User: What is the target, and where does the binder sit?

Reply: It is a DUF2187 domain-containing protein from Lactobacillaceae, possibly just one domain of it. The site spans strands, loops and short helical stretches, mixing hydrophobic and charged side chains. All structures and outcomes here are computed, with no experimental backing.

User: The target sequence is: MAELHVGDVVTAKKFGPFEHDFGGELEKVYENSALVLIDDYNDGDSMTVSEMNRRAVVKNDDITVIKAAPVPEPDPEEETDEDDDKK

The starting minibinder, of 81 residues, is: NEEEEEEKEFKNFDEIANFAYRRARRIMRELGLPMLPSRLFAIVLFLILSLLKGMSPRKASKIAAESSEKELEERAEEVAQ

Co-folded model of the target and the binder:
């Protein structure tokens, strides 16, 4: 099961009141689902998106990551890296 | 019958989600509130997360109907931890 991170750009399969697939960015990640902040959707879903405050809770299996969130800054092993460099 | 299924334990996420979206709209309508997106979604989020943790549909619905938007956000975060 792919790990999801806050900030991942994703697409989600349609479900429930959504009649078309939609896309957005993960705002929160839960154990079995994630909160998608919707920024790409079919016009046929415009009312549903508006009524749901541009958000949806989507199960992990229906989420596909398009672009992963930025990787956190590396740990302070930088000191070790400098000491061990051979040149 | 949806009322008979209110006490039914859900089998998967899709059943929980479908219930949550329908029930949240019903709660907003019964309260006489305008369909404010922020509160509607707060109810949906709380219902889904609570049902996933095993709360009964009747209890979750009652809590959602009685809680303010701010309280729902707090409760959803507590359940999600």
């Amino acid at each position: 099961m792919a790990e999801l991170h806050v900030g991942d750009v994703v697409t989600a399969k349609k479900f429930g009141p959504f009649e078309h697939d939609f896309g957005g960015e993960l705002e929160k990640v839960y154990e079995n689902s994630a909160l998608v902040l919707i920024d790409d959707y079919n016009d046929g879903d415009s009312m549903t998106v508006s009524e749901m405050n541009r958000r949806a809770v989507v199960k992990n299996d229906d989420i596909t990551v398009i672009k992963a969130a930025p990787v956190p800054e590396p740990d302070p092993e930088e000191e070790t890296d400098e000491d061990d460099d051979k040149k | 019958n949806e009322e008979e299924e209110e006490e039914k334990e859900f089998k998967n996420f899709d059943e929980i989600a479908n219930f949550a979206y329908r029930r949240a709209r019903r709660i907003m309508r019964e309260l006489g509130l305008p369909m404010l997106p922020s509160r509607l979604f707060a109810i949906v989020l709380f219902l889904i997360l609570s049902l996933l943790k095993g709360m009964s549909p009747r209890k979750a619905s009652k809590i959602a109907a009685e809680s303010s938007e701010k309280e729902l956000e707090e409760r959803a975060e507590e359940v999600a931890q």

Each replacement is made in the binder, on the best design so far, the baseline. Does tyrosine in place of Phe41 give a stronger or weaker binder?

Reply: Neither; it is predicted to be about on par. Phe41, on helix 3, lies against target Leu35, Met52, Arg55, Ala56 and Val57. Tyrosine loses the Ala56 and Val57 contacts, but its ring apparently covers enough of the patch. The baseline stays.

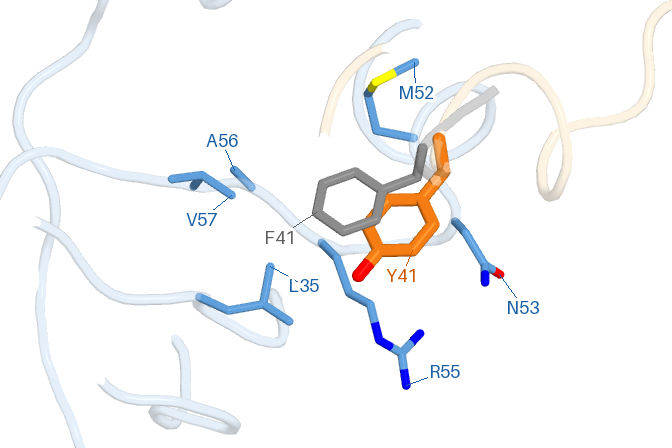
Tyrosine (orange) in place of Phe41 (gray), with target residues including Leu35, Met52 and Arg55 (blue). Here and below, any dashes link polar atoms that lie close in one sampled model; the description keeps to bonds found in a majority of the models.

User: Is the interaction likely to be reinforced by threonine in place of Pro37, tyrosine in place of Phe41, valine in place of Ile48 and alanine in place of Glu77?

Reply: No, likely left as is. Position 37 loses its packing and position 77 its salt bridge to target Lys28. Binder Leu36 settles against target Ser50 and Glu51, perhaps compensating.

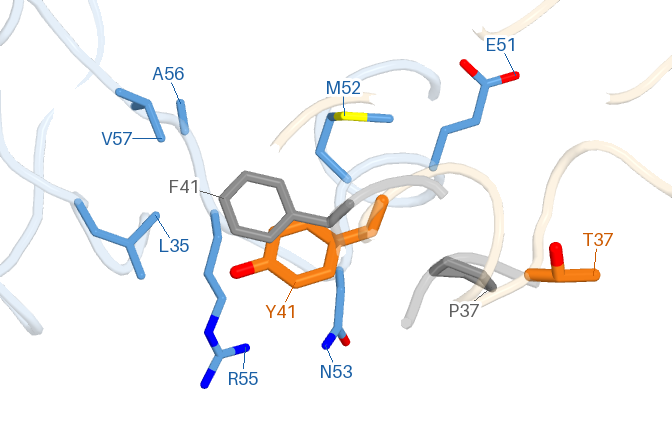
Tyrosine in place of Phe41 and threonine in place of Pro37, with target Glu51, Met52 and Arg55.

User: Do glutamine in place of Asn18 and tyrosine in place of Arg25 make a weaker binder?

Reply: Not weaker, just equivalent in the prediction. On helix 2, Tyr25 trades a salt bridge with target Glu51 for a hydrogen bond and packing there and against target Met52, plausibly an even exchange. Gln18 makes no lasting contact.

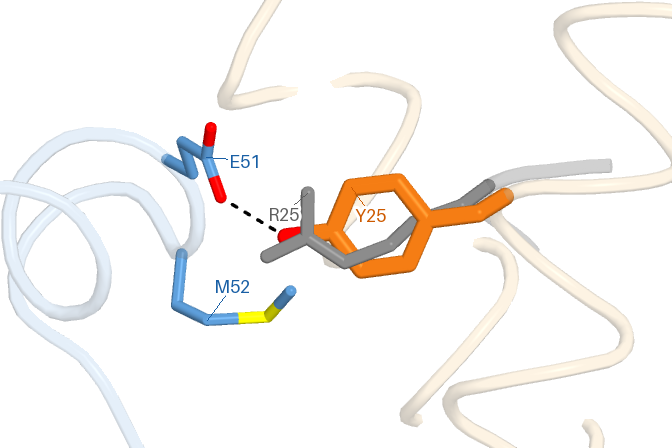
Tyrosine in place of Arg25, with target Glu51 and Met52.

User: Would it bind differently with isoleucine in place of Pro37, aspartate in place of Phe41, alanine in place of Val44 and glutamate in place of Leu49?

Reply: Yes, it is predicted to bind far more weakly. The binder cannot be placed reliably, so its new contacts are unknown. Putting charges where Phe41 covers a largely hydrophobic patch and Leu49 meets target Tyr30 may be costly, though no replacement is isolated.

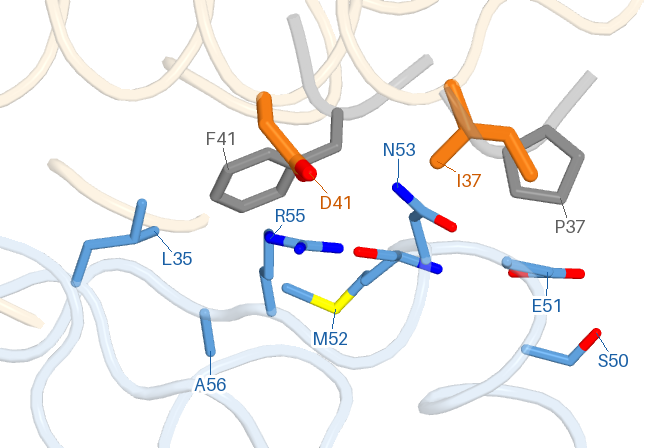
Aspartate in place of Phe41 and isoleucine in place of Pro37, with target Leu35, Glu51 and Met52.

User: Is it stronger or weaker with asparagine in place of Asp14, serine in place of Pro37, valine in place of Leu40 and leucine in place of Phe41?

Reply: Weaker, as modelled. Asn14 gives up a salt bridge with target Lys59 and hydrogen-bonds to the backbone of target Gly16. Ser37 loses contact, while Val40 keeps only target Met52 and Leu41 only target Arg55. Thinner packing along helix 3 is a plausible cause.

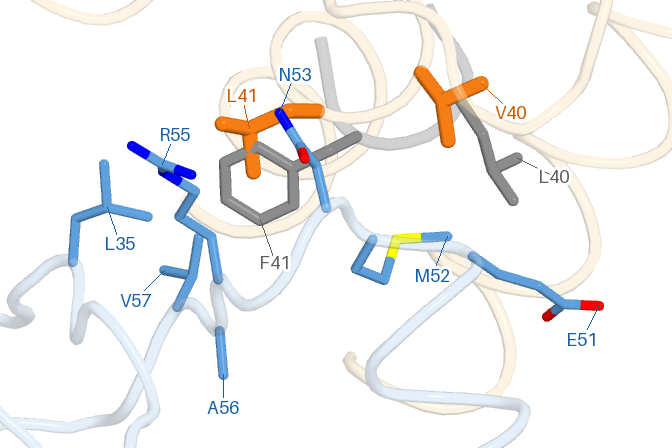
Leucine in place of Phe41 and valine in place of Leu40, with target Met52, Arg55 and Val57.

User: Is isoleucine in place of Asn18 likely to reinforce the interaction?

Reply: No, it likely stays as is. Isoleucine rests against target Gly16, which asparagine only grazes, but that seems too little to matter.

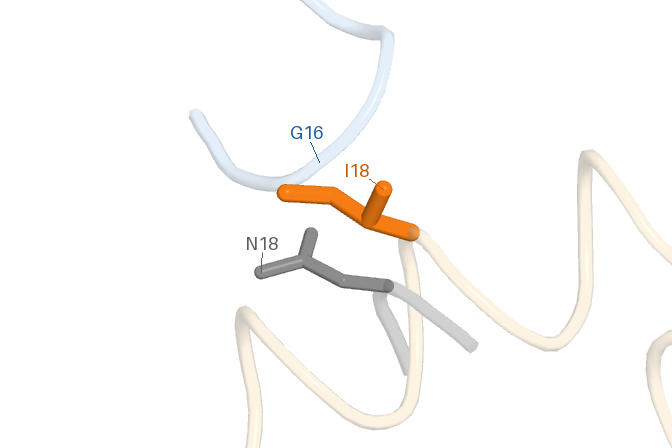
Isoleucine in place of Asn18, with target Gly16.

User: Do isoleucine in place of Phe41 and tyrosine in place of Glu77 weaken the binder?

Reply: Yes, it is predicted to be much weaker. Ile41 no longer reaches target Leu35, Ala56 or Val57, and Tyr77 loses the salt bridge to target Lys28. Similar losses are tolerated in the design with Tyr41 and Ala77, so contacts alone do not explain the large drop.

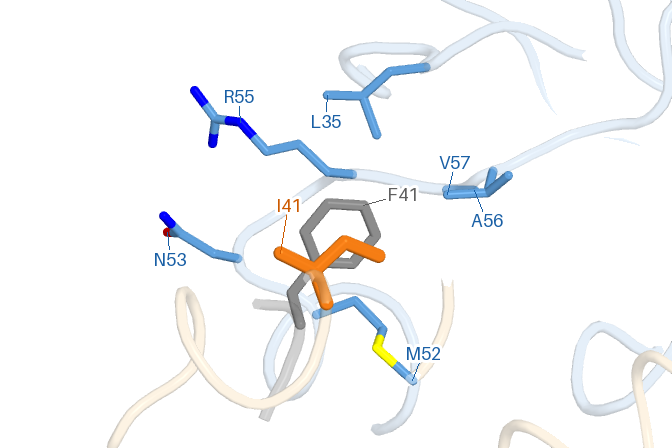
Isoleucine in place of Phe41, with target Leu35, Met52 and Arg55.

User: Would binding change with aspartate in place of both Phe13 and Pro37, asparagine in place of Leu40 and phenylalanine in place of Leu49?

Reply: Yes, it is expected to weaken. Phe13, on helix 2, covers target Ser33, Val58 and Lys59; aspartate keeps only the lysine, forming a salt bridge. Positions 37 and 40 lose their packing. Phe49 reaches more of the target, apparently without offsetting these losses.

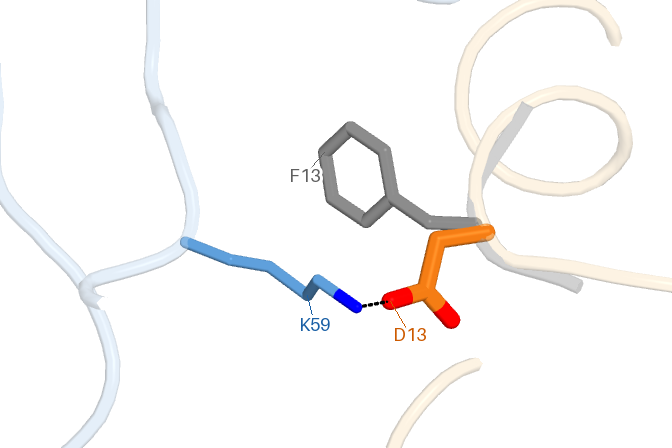
Aspartate in place of Phe13, with target Lys59 and the old binder laid onto the new pose.

User: Do leucine in place of Asn18 and threonine in place of Ile48 give a stronger or weaker binder?

Reply: Stronger, by prediction, and both enter the baseline. Leu18 lies against target Gly16 and Pro17, while Thr48 keeps the contact with target Val57. Binder Asp14 and Tyr21 gain hydrogen bonds to the target's Gly16 backbone and Glu51, respectively, though Leu40 leaves target Met52. Leucine's reach to the nonpolar proline ring, which isoleucine lacks, may help, but Thr48 could also contribute.

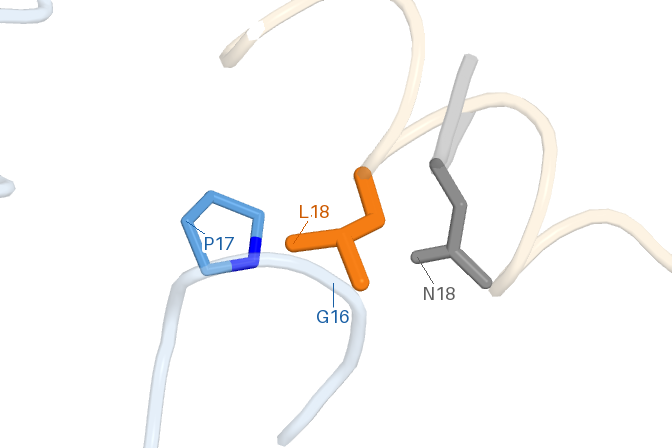
Leucine in place of Asn18, with target Gly16 and Pro17.

User: Is the interaction likely to be reinforced by lysine in place of Glu30?

Reply: No, likely unchanged. This helix 2 position has no stable contact with the target, whichever charge it carries.

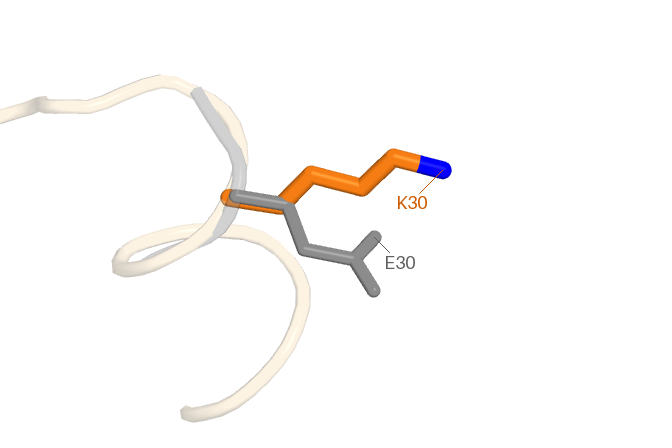
Lysine in place of Glu30, with no target residue near enough to draw.

User: Is the binder weaker with leucine in place of Phe41 and glycine in place of Ala80?

Reply: Not weaker, just equivalent as computed. Leu41 loses target Leu35 and Val57 but picks up target Asn53. Gly80 exchanges contact with target Tyr30 for a backbone hydrogen bond to target Glu31. New packing by binder Leu40 and Leu45 may help cover for the missing ring.

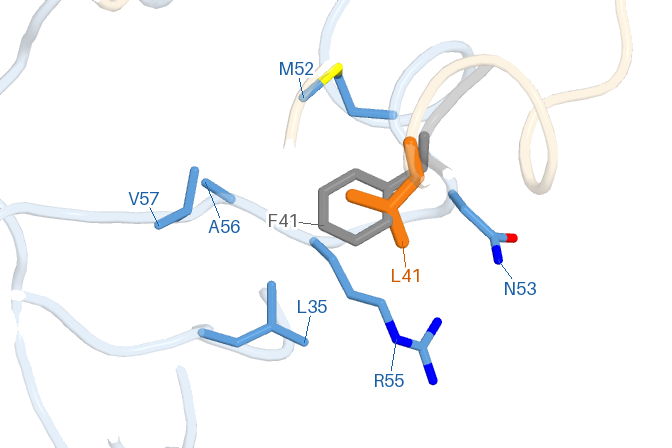
Leucine in place of Phe41, with target Met52, Asn53 and Arg55.

User: Would lysine in place of Glu9 leave it binding any differently?

Reply: No, essentially no differently in the prediction. Neither side chain at this loop position engages the target.

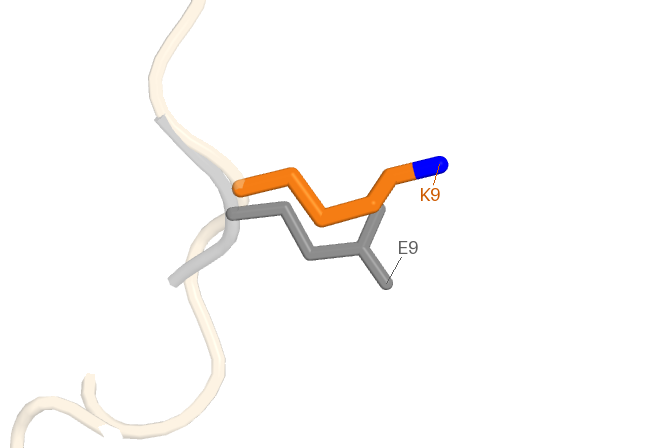
Lysine in place of Glu9, with no target residue within drawing range.

User: Is it stronger or weaker with threonine in place of Pro37 and asparagine in place of Leu40?

Reply: Neither; predicted binding is about level. Their packing against target Asn53 and Glu51 fades, but binder Met35 and Leu36 move against that glutamate, possibly filling in.

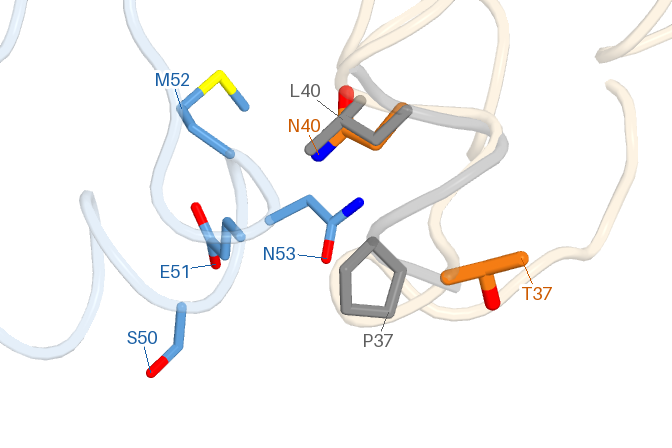
Asparagine in place of Leu40 and threonine in place of Pro37, with target Ser50 through Asn53.

User: Are isoleucine in place of Leu36 and alanine in place of Leu52 likely to reinforce the interaction?

Reply: No, it is likely left as is. Loop position 36 has no steady contact either way, and Leu52 only brushes target Ser33, so there seems little to lose.

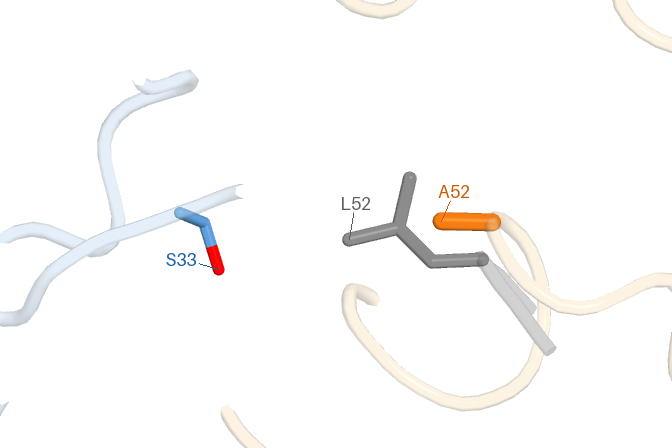
Alanine in place of Leu52, with target Ser33.

User: Is it weakened by asparagine in place of Pro37, isoleucine in place of Leu40, glutamate in place of Ser61 and threonine in place of Ser68?

Reply: Yes, a weaker binder is predicted. Asn37 loses target Asn53, Ile40 hardly reaches target Glu51, and binder Phe41 slips off target Val57. Positions 61 and 68 stay out of contact. The design with Thr37 and Asn40 has similar losses but gains neighbouring contacts, which may be the difference.

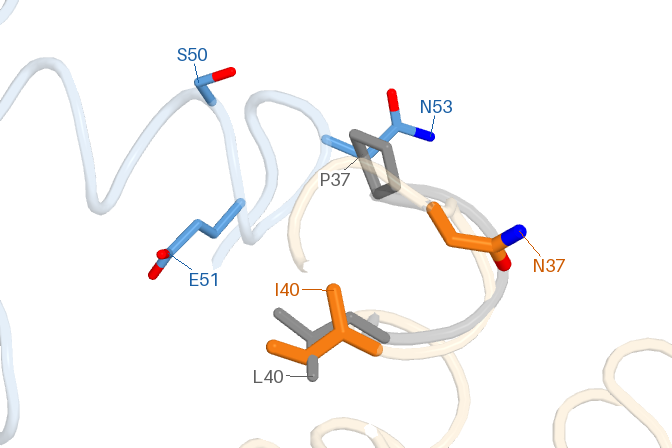
Asparagine in place of Pro37 and isoleucine in place of Leu40, with target Ser50, Glu51 and Asn53.

User: Would it bind differently with glycine in place of Lys53?

Reply: Yes, far more weakly, the prediction suggests. Lys53 forms a salt bridge with target Glu31, and with glycine no dependable binding arrangement emerges. The lost charge pair may be responsible, or glycine's flexibility may destabilise helix 3.

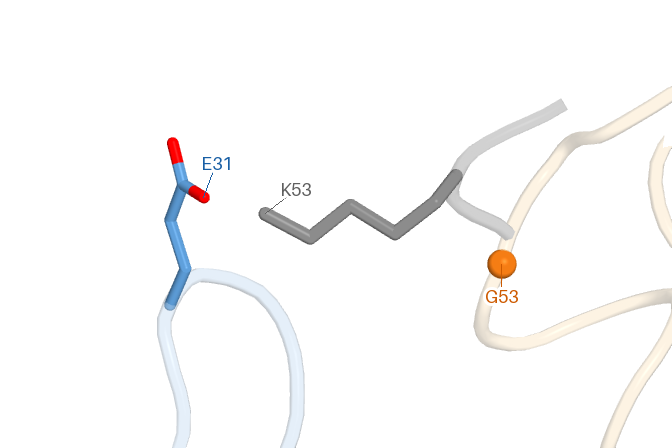
Glycine in place of Lys53, laid onto the earlier design's pose, with target Glu31.

User: Is it stronger or weaker with leucine in place of Glu6, tyrosine in place of Ile43, arginine in place of Leu45 and glutamate in place of Lys59?

Reply: Stronger, as modelled, and all four join the baseline. Where Leu45 rests on target Tyr30, arginine hydrogen-bonds to it and lays its long side chain against target Val57, despite the like charge of target Lys28 nearby. The other three make no steady contact, so Arg45 is the likeliest contributor, though it is not tested alone.

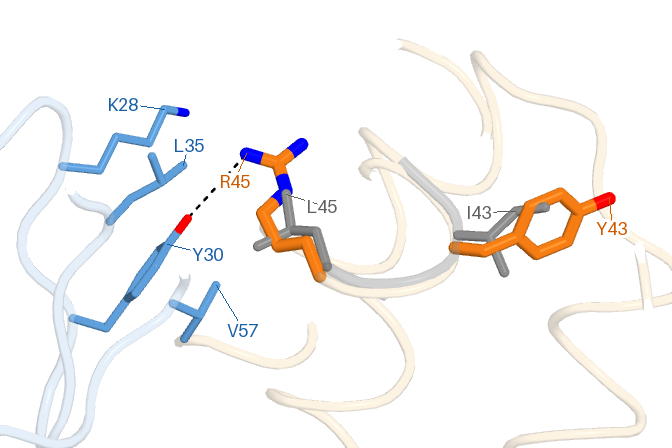
Arginine in place of Leu45 and tyrosine in place of Ile43, with target Lys28, Tyr30, Leu35 and Val57.

User: Is valine in place of Leu49 likely to reinforce the interaction?

Reply: Yes, it is likely reinforced, and valine is kept. It still meets target Tyr30, which binder Glu77 now touches and hydrogen-bonds to, while Ala80 gains a backbone hydrogen bond with target Glu31. The smaller side chain may let helix 5 settle closer.

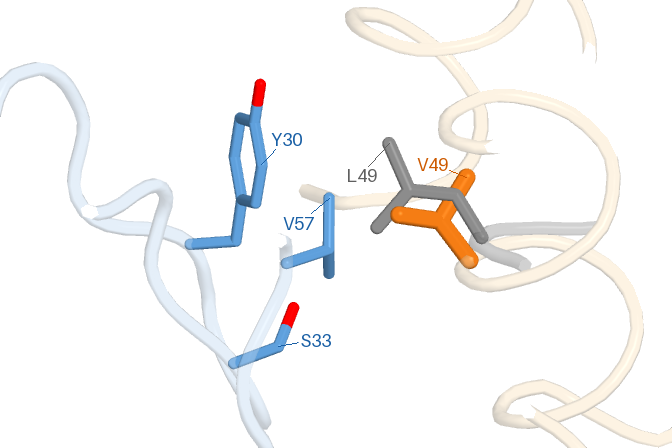
Valine in place of Leu49, with target Tyr30, Ser33 and Val57.

User: Which design is best overall?

Reply: That last one, with the sequence: NEEEELEKEFKNFDEIALFAYRRARRIMRELGLPMLPSRLFAYVRFLTVSLLKGMSPREASKIAAESSEKELEERAEEVAQ

It carries Leu6, Leu18, Tyr43, Arg45, Thr48, Val49 and Glu59. Its interface is confidently modelled, and it is predicted to bind far better than the start.

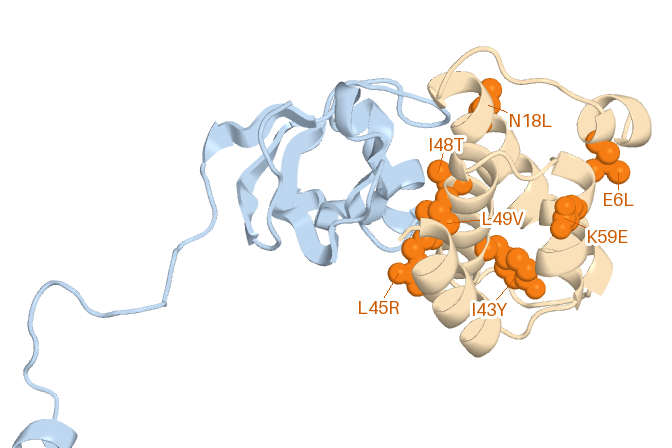
The final complex, with the target pale blue, the binder pale orange and side chains that differ from the start as orange spheres.

User: What does this target want from a binder?

Reply: On helix 2, the predictions favor nonpolar and aromatic side chains, Phe13, Ala17, Leu18 and Tyr21, over the target's Phe15 to Pro17 loop, with hydrogen-bond donors at 21 and 25 for target Glu51.

On helix 3, they favor a ring at 41 over the target's Leu35 and Met52 patch, though leucine passes in one combination. Around target Tyr30, they favor the design combining hydrogen-bonding Arg45, compact Val49, and Glu77 and Ala80 from helix 5, with Lys53 pairing with target Glu31.

They argue most clearly against glycine at 53. From combined replacements, they also discourage aspartate at 13 or 41, Ile41 together with Tyr77, and stripping the packing at 37 and 40 without compensation. Charge reversals away from the interface, at 9 and 30, offer no predicted gain.